# Antibody Fv variants against a nuclear transport factor 2 family protein

The target was a nuclear transport factor 2 family protein from Actinomycetes.

Target sequence: MCEGSGTVSVLDELVRMETEGWQALTTPSGADYYDEHLTANAMMAFPFGVMGREEAVESLRAGDPWASFEISEPQVVELTDDSAILVYRASAQREGAPAYTAVMTSVFVREDGRWLLAFHQQSPT

Starting Fv, numbered sequentially along each chain: VH: EVQLQQSGPELVRPGASMKISCKASGYDDTDFVNNWVKQSHGKNLEWIGLIDDLLYFRSYNQKFKGKATLTVDKSSSTAYMELLSLTSEDSAVYYCARLIVDLTYGAKNAYWGQGTTLTVSS VL: QAVVTQESALTTSPGETVTLTCRSSTGADTSRHYVNWVQEKPDHLFTGLIGGTSNLYPGVPARFSGSLIGDKAALTITGAQTEDEAIYFCALKRNLKMVFGGGTKLTVL

Computed backbone of the complex, before any changes:
Amino acid sequence: MCEGSGTVSVLDELVRMETEGWQALTTPSGADYYDEHLTANAMMAFPFGVMGREEAVESLRAGDPWASFEISEPQVVELTDDSAILVYRASAQREGAPAYTAVMTSVFVREDGRWLLAFHQQSPT
Amino acid sequence: EVQLQQSGPELVRPGASMKISCKASGYDDTDFVNNWVKQSHGKNLEWIGLIDDLLYFRSYNQKFKGKATLTVDKSSSTAYMELLSLTSEDSAVYYCARLIVDLTYGAKNAYWGQGTTLTVSS
Amino acid sequence: QAVVTQESALTTSPGETVTLTCRSSTGADTSRHYVNWVQEKPDHLFTGLIGGTSNLYPGVPARFSGSLIGDKAALTITGAQTEDEAIYFCALKRNLKMVFGGGTKLTVL
């Protein structure tokens, strides 16, 4: 549906992108979403280490799917017409495990008319 | 003080599977990573892989993909490594090492298990 | 895959300062990524010494220190003691992968 294209905010676009990523990570093939949506020089910073693009995709592919997730309190900082930072809270749960909660930071850049993830960091709460 | 206790030595036949456990006692820091290491005949160390207890990401040395499977039971503070399709070349001492990490992305503390000797009979 | 190189053996005497080195085959990896140091004593006793290239773990004697010298990570023992006779491994952490060096056997005579 194209109805939101004239009024869709950067915040709405990036929340949609991030939600699609989380939804992909609820499936065994979720890493494929990131293999398509990361910039060539992307980095992911997790509490246990920093990974470049290839390592991040490999690690996501090896992980178990999330059973559920929730995104709340999203905020955007627009850096340029083609770059922005999304900050939000996430709560996610694996089958049989306590919920994981964190403040998430995702940096997006627009390349060839598409938003791509350039940087993602998780700060557990 | 955190201590890591590994399961005891094992003698197994070729082709079998076996699972090594690594249980932490004492106060656990929720920001740690469980590493597994192979040492053959008291010589070089080979990193097998890791699993974290927050996100359950797994990373493997390519050499051990398909050989080793890593899991964690956070409620019991126990990490596991299962080794598949054992051959005599899998005979070694296996260690778990729990790394406490921080914002510098290096380990700020490290604890090692006592080792588990695996002998695969011919 | 990177190869991490250490001296195979070094000999020192009590009271001397000795430096062990750790270098990656891929050039500046050692200066761009953190290096951990671990000590192996007889009967497979492993003790972590240094994390993040220079951070001394709690309980490790102050005579141990970690640093960078050019493109090498270095473990320095200032005033070596006889109980420091051991095998010392470095481990290069790059992203979520680790590579161990071959270990340096330190003899203290």

All structures and effects on binding described here were predicted by computation, not measured.

## 1. VH D52→K

The first mutation reversed a charge in CDR-H2. The starting design had no reliable pose on the target, so VH D52 had no assignable partners. The modelled interface deteriorated. The variant's placement was also uncertain, leaving no contacts to explain the result.

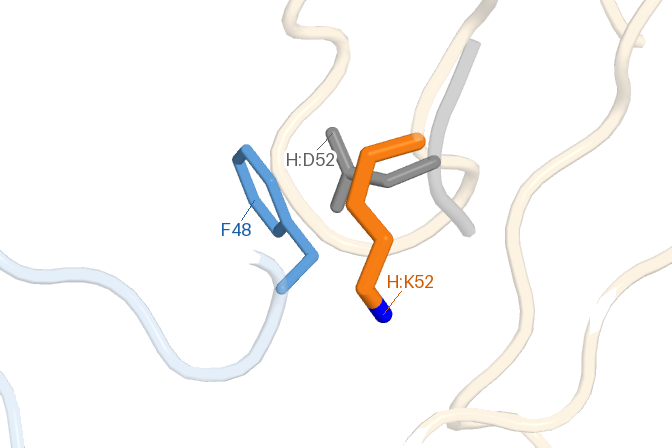
VH D52→K near target F48, with the old side chain in gray, the new one in orange and the target in blue. These views use one predicted model apiece and draw its polar contacts as dashes; the discussion ignores those that don't recur across predictions.

## 2. VH Y56→P

Proline replaced a CDR-H2 tyrosine whose contacts were likewise undefined. Relative to the start, the modelled interface deteriorated. No dependable pose emerged, though proline may have restricted the loop unfavorably.

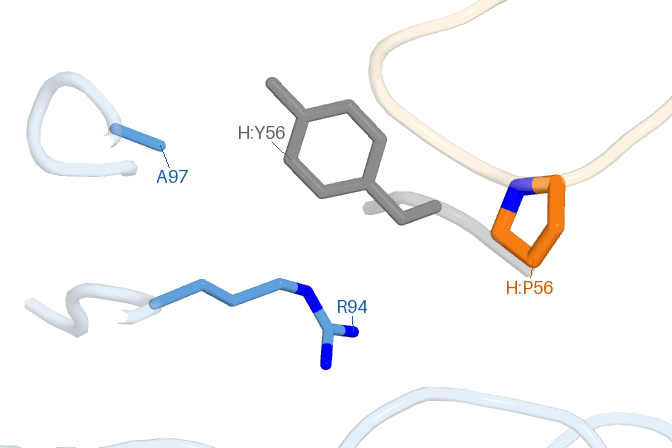
VH Y56→P with target R94 and A97.

## 3. VH L55→F

VH L55, also without established partners, became a larger, aromatic residue. This variant's modelled interface deteriorated. Its docking stayed unresolved, so the loss could not be traced to a contact.

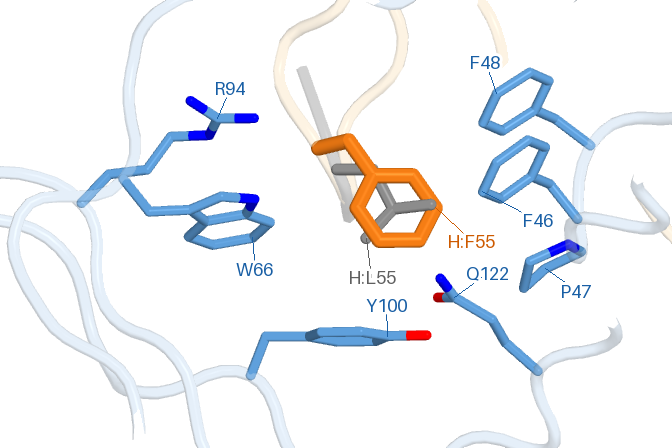
VH L55→F among target residues including F46, F48, W66 and Y100.

## 4. VH L55→I

The same leucine became isoleucine, which has equal size but branches nearer the backbone. The modelled interface deteriorated. There was still no trustworthy pose, but the two substitutions suggested that hydrophobicity alone was not enough here.

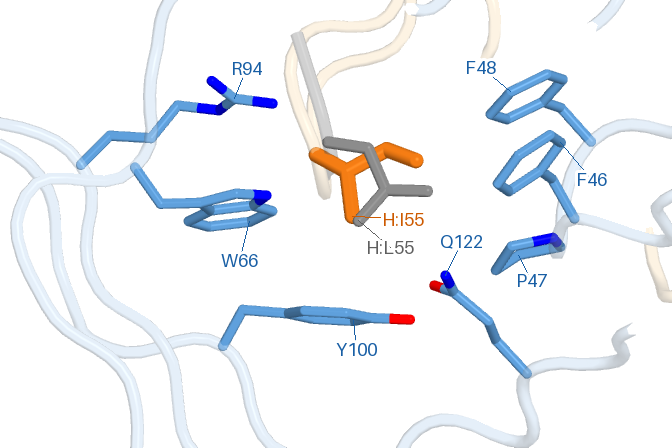
VH L55→I with target residues including F46, W66, R94 and Y100.

## 5. VH Y56→W

Tryptophan enlarged the ring of VH Y56, whose partners remained unknown. The modelled interface was essentially unchanged, and the start remained the running best. Although the pose was uncertain, this position appeared to tolerate another aromatic better than proline.

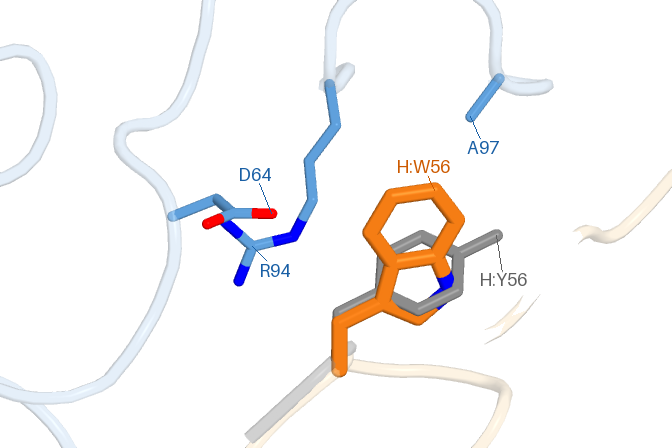
VH Y56→W beside target D64, R94 and A97.

## 6. VH L54→A

VH L54, another CDR-H2 residue with no defined contacts, was cut back to a methyl group. The modelled interface deteriorated with this truncation. Lost hydrophobic surface was a possible cause, but no reliable pose was available to support it.

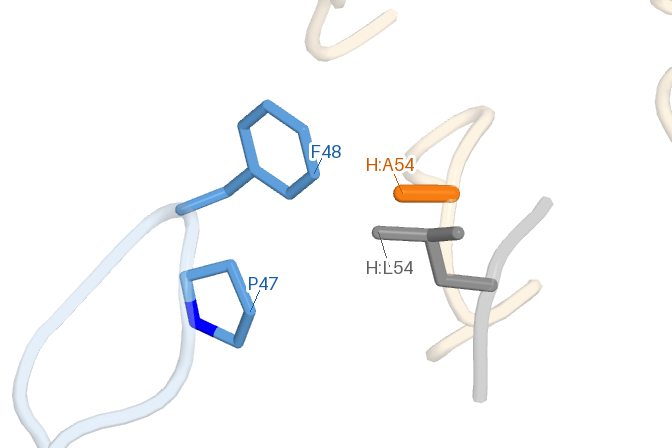
VH L54→A near target P47 and F48.

## 7. VH D52→Y + VL N95→G

An aromatic ring replaced the CDR-H2 aspartate, while a CDR-L3 asparagine lost its side chain. Neither original residue had known partners. The modelled interface improved greatly, and this variant became the running best.

The Fv now adopted a credible pose, with VH Y52 against target F48 and VL G95 just grazing target V50 and E55. Tyrosine probably suited the nonpolar F48 better than aspartate or lysine did, and glycine may have let CDR-L3 approach more closely. Neither mutation was tested alone, so the gain belonged to the pair.

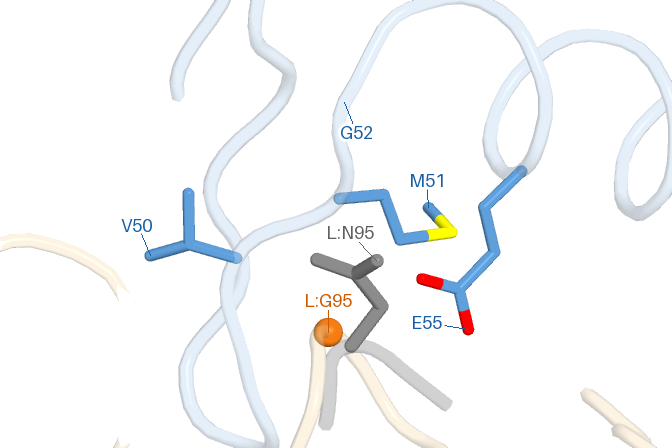
VL N95→G with target V50, M51, G52 and E55.

## 8. VH L54→I + VH R58→Y

In the new running best, VH L54 rested against target Y100 and P124, while VH R58 only brushed target D64. Changing both made the modelled interface deteriorate sharply.

VH I54 lost P124 and scarcely reached Y100. VH Y58 met target G63 and hydrogen-bonded to D64, while VH F57 gained target F46 and VH K65 gained target E58. Lost leucine packing may have outweighed these additions, consistent with the earlier alanine result, although the tyrosine could also have contributed.

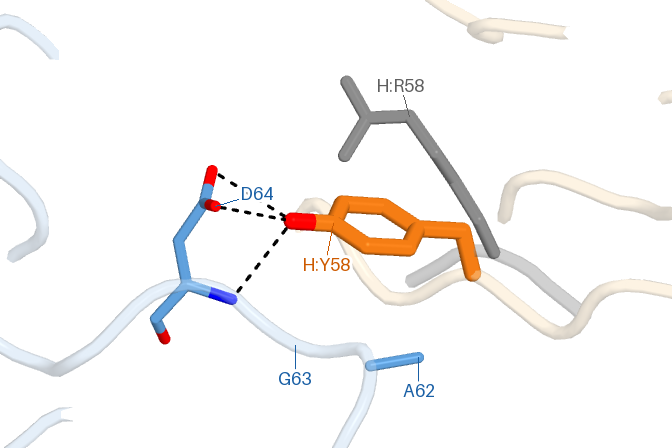
VH R58→Y beside target A62, G63 and D64.

## 9. VH L55→H + VH S59→R

VH L55 sat among target F46, F48, W66 and Y100, with a backbone hydrogen bond to target R94. VH S59 made only marginal contact with target E55. With histidine and arginine in their places, the modelled interface deteriorated.

VH H55 kept those partners except F46, and VH R59 reached target S59 and A62. Neighboring residues gained some packing, but VH F57 lost target M51 and S59, and VH K65 lost its salt bridge to target E58. Either a polar ring in the aromatic cluster or rearrangement around the arginine could have been responsible.

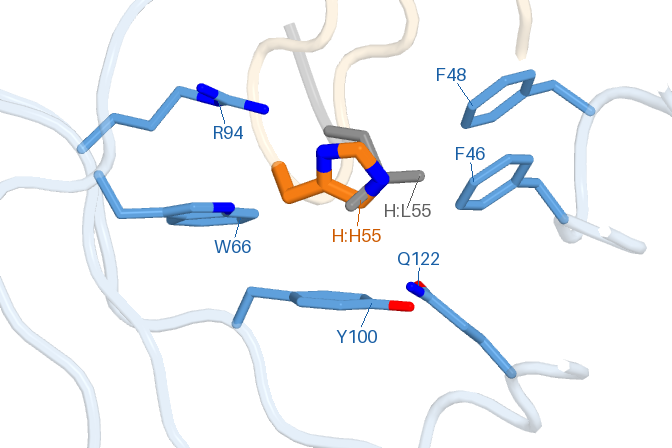
VH L55→H among target residues including F46, F48, W66 and Y100.

## 10. VH Y52→W

The tyrosine lying against target F48 was exchanged for tryptophan. The modelled interface deteriorated, so tyrosine stayed.

VH W52 spread across target F46, P47, F48 and P124, and VH L103 gained P47, but VH Y56 lost target A97. Broader contact did not mean a better predicted fit, perhaps because the bulkier ring displaced the rest of CDR-H2.

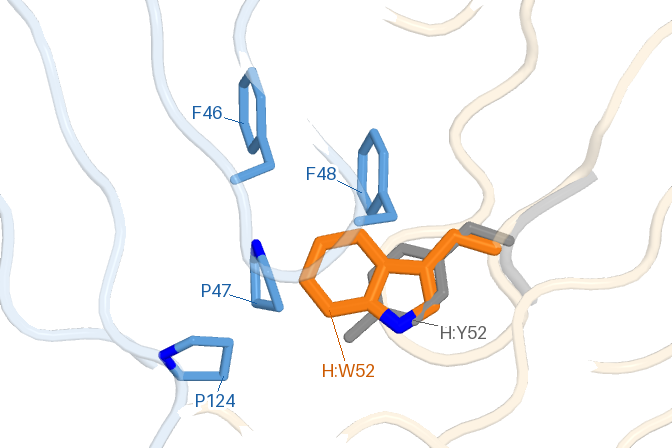
VH Y52→W with target F46, P47, F48 and P124.

## 11. VL L96→A

Alanine shortened a CDR-L3 leucine that contacted target F48, G49, M51 and E55 and formed a backbone hydrogen bond to E55. The modelled interface improved, and the mutation joined the running best.

VL A96 retained F48, M51 and the hydrogen bond. VL K97 went from simple contact with target E55 to a salt bridge, and VH Y52 gained target P47. Removing bulk plausibly let the loop settle and the opposite charges pair.

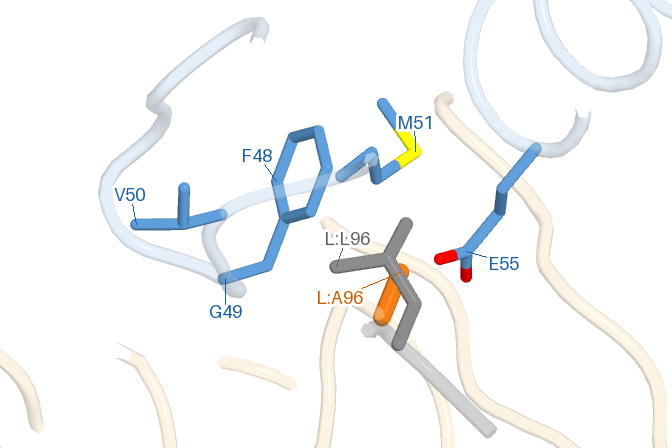
VL L96→A with target F48, G49, V50, M51 and E55.

## 12. VL A96→R

The new alanine, tucked against target F48 and M51 and bonded through its backbone to E55, became arginine. The modelled interface deteriorated severely.

The Fv could no longer be placed with confidence. Despite the nearby acidic E55, a long, charged side chain probably could not fit a largely nonpolar spot where alanine had already surpassed leucine.

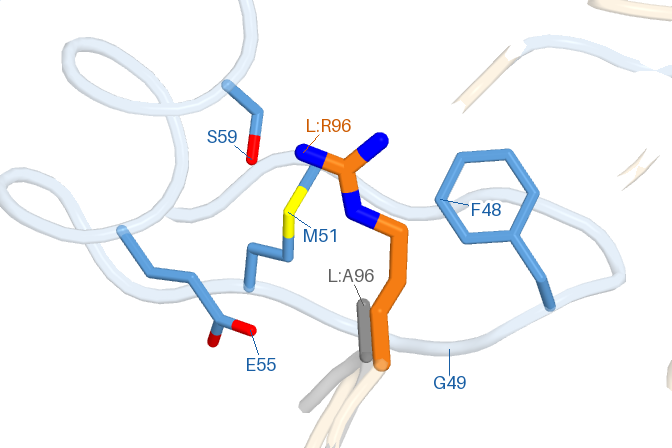
VL A96→R laid onto the earlier design's pose, with target F48, G49, M51, E55 and S59.

## 13. VH L55→I + VL A28→I

VH L55 touched target F46, W66 and Y100 and made its backbone hydrogen bond to target R94. VL A28, in CDR-L1, had no consistent target partner. With isoleucine at both positions, the modelled interface deteriorated markedly.

VH I55 held F46 and Y100 but lost W66 and the hydrogen bond, while VL I28 still made no stable contact. Altered branching at VH 55 seemed the likelier cause, since that mutation had also hurt alone, but an indirect VL effect remained possible.

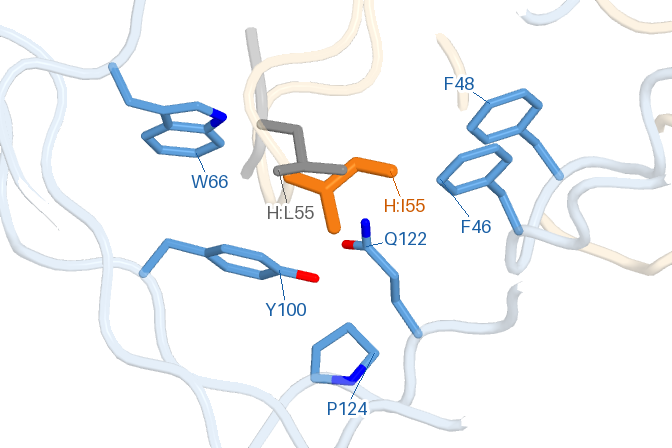
VH L55→I among target residues including F46, W66, Y100 and P124.

## 14. VH F57→L + VH V101→F

This variant removed the ring of VH F57, which lay against target F48, M51 and S59, and added one at VH V101, the CDR-H3 residue touching target P47. The modelled interface deteriorated.

VH L57 contacted target F46 and F48, giving up M51 and S59, while VH F101 stayed on P47. VH R58 gained a backbone hydrogen bond to target S59, but VL A96 lost M51 and the VL K97 salt bridge to target E55 disappeared. Leucine may have been too short to reach the target helix, though the two mutations were not separated.

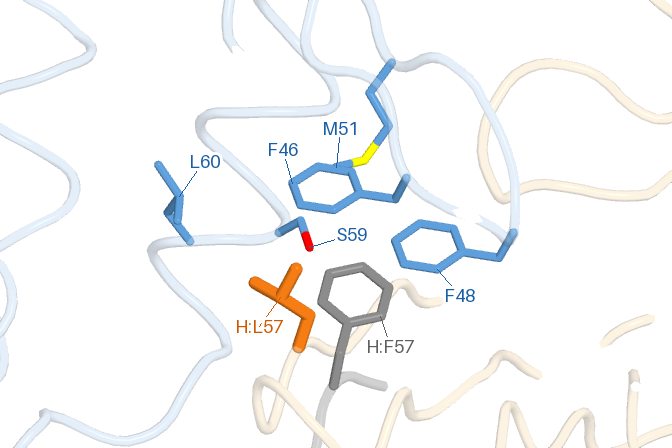
VH F57→L with target F46, F48, M51, S59 and L60.

## 15. VH F57→Y

A hydroxyl was added to the same ring, which spanned target F48, M51 and S59. The modelled interface improved, making this variant the running best.

The pose shifted. VH Y57 lay against target F48, S59 and G63 and hydrogen-bonded to the backbone of S59, a residue to which VL A96 also gained a backbone hydrogen bond. VH L55 traded target F46 and W66 for P47, and VH V33 lost F48. Keeping an aromatic ring while adding a polar anchor on the helix probably outweighed those losses.

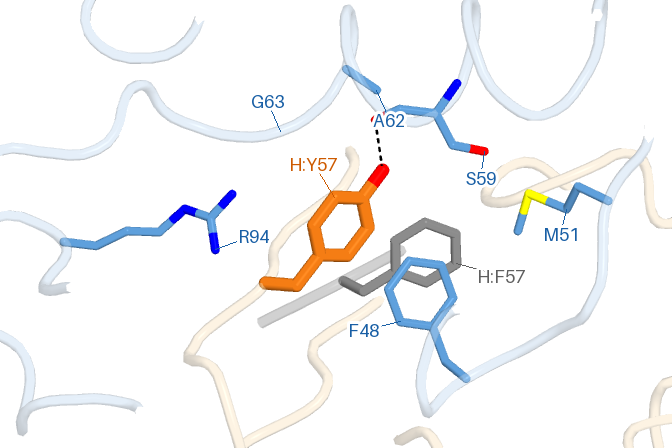
VH F57→Y with target residues including F48, M51, S59 and G63.

## 16. VH L55→I + VH V101→F

In the shifted pose, VH L55 contacted target P47 and Y100 and kept its backbone hydrogen bond to target R94, while VH V101 rested on target F48. When both were replaced, the modelled interface deteriorated steeply.

VH I55 exchanged P47 for F48 but preserved Y100 and the hydrogen bond, and VH F101 remained on F48. These modest changes did not explain so large a loss, although every earlier variant containing either mutation had also fared worse.

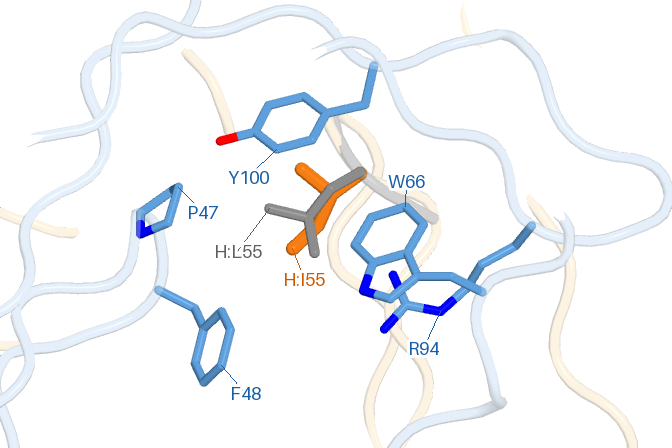
VH L55→I with target P47, F48, W66, R94 and Y100.

## Final design and what the predictions favor

Variant 15 was the overall best, carrying VH D52→Y + VH F57→Y + VL N95→G + VL L96→A. Its modelled interface improved greatly over the start and was confidently predicted.

Final sequence: VH: EVQLQQSGPELVRPGASMKISCKASGYDDTDFVNNWVKQSHGKNLEWIGLIYDLLYYRSYNQKFKGKATLTVDKSSSTAYMELLSLTSEDSAVYYCARLIVDLTYGAKNAYWGQGTTLTVSS VL: QAVVTQESALTTSPGETVTLTCRSSTGADTSRHYVNWVQEKPDHLFTGLIGGTSNLYPGVPARFSGSLIGDKAALTITGAQTEDEAIYFCALKRGAKMVFGGGTKLTVL

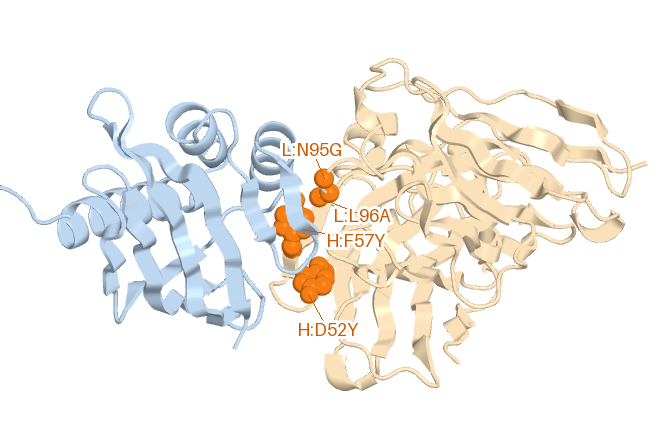
The final complex, with the target in pale blue, the Fv in pale orange and the side chains changed from the start as orange spheres.

The predictions favored nonpolar cover over target P47 and F48, mainly from CDR-H2. Tyrosine did best at VH 52, and also at VH 57, where it linked F48 to the backbone of target S59. Leucine was preferred at VH 54 and 55, against target Y100, with VH 55 bonded through its backbone to target R94. VH Y56 covered target A97, VH V101 met F48, and VH L103 lay on target G49 and V50.

Along the acidic target helix, the favored design placed small residues at VL 95 and 96, with backbone hydrogen bonds to target E55 and S59, respectively. Salt bridges joined VL R94 to target E54 and E58, and VH R58 to target D64, although neither arginine was tested alone.

The predictions argued against charge or tryptophan at VH 52, replacing either CDR-H2 leucine at 54 or 55, proline at VH 56, and bulk at VL 96, especially arginine. Leucine at VH 57 and phenylalanine at VH 101 also looked unfavorable, but were tried only alongside another mutation.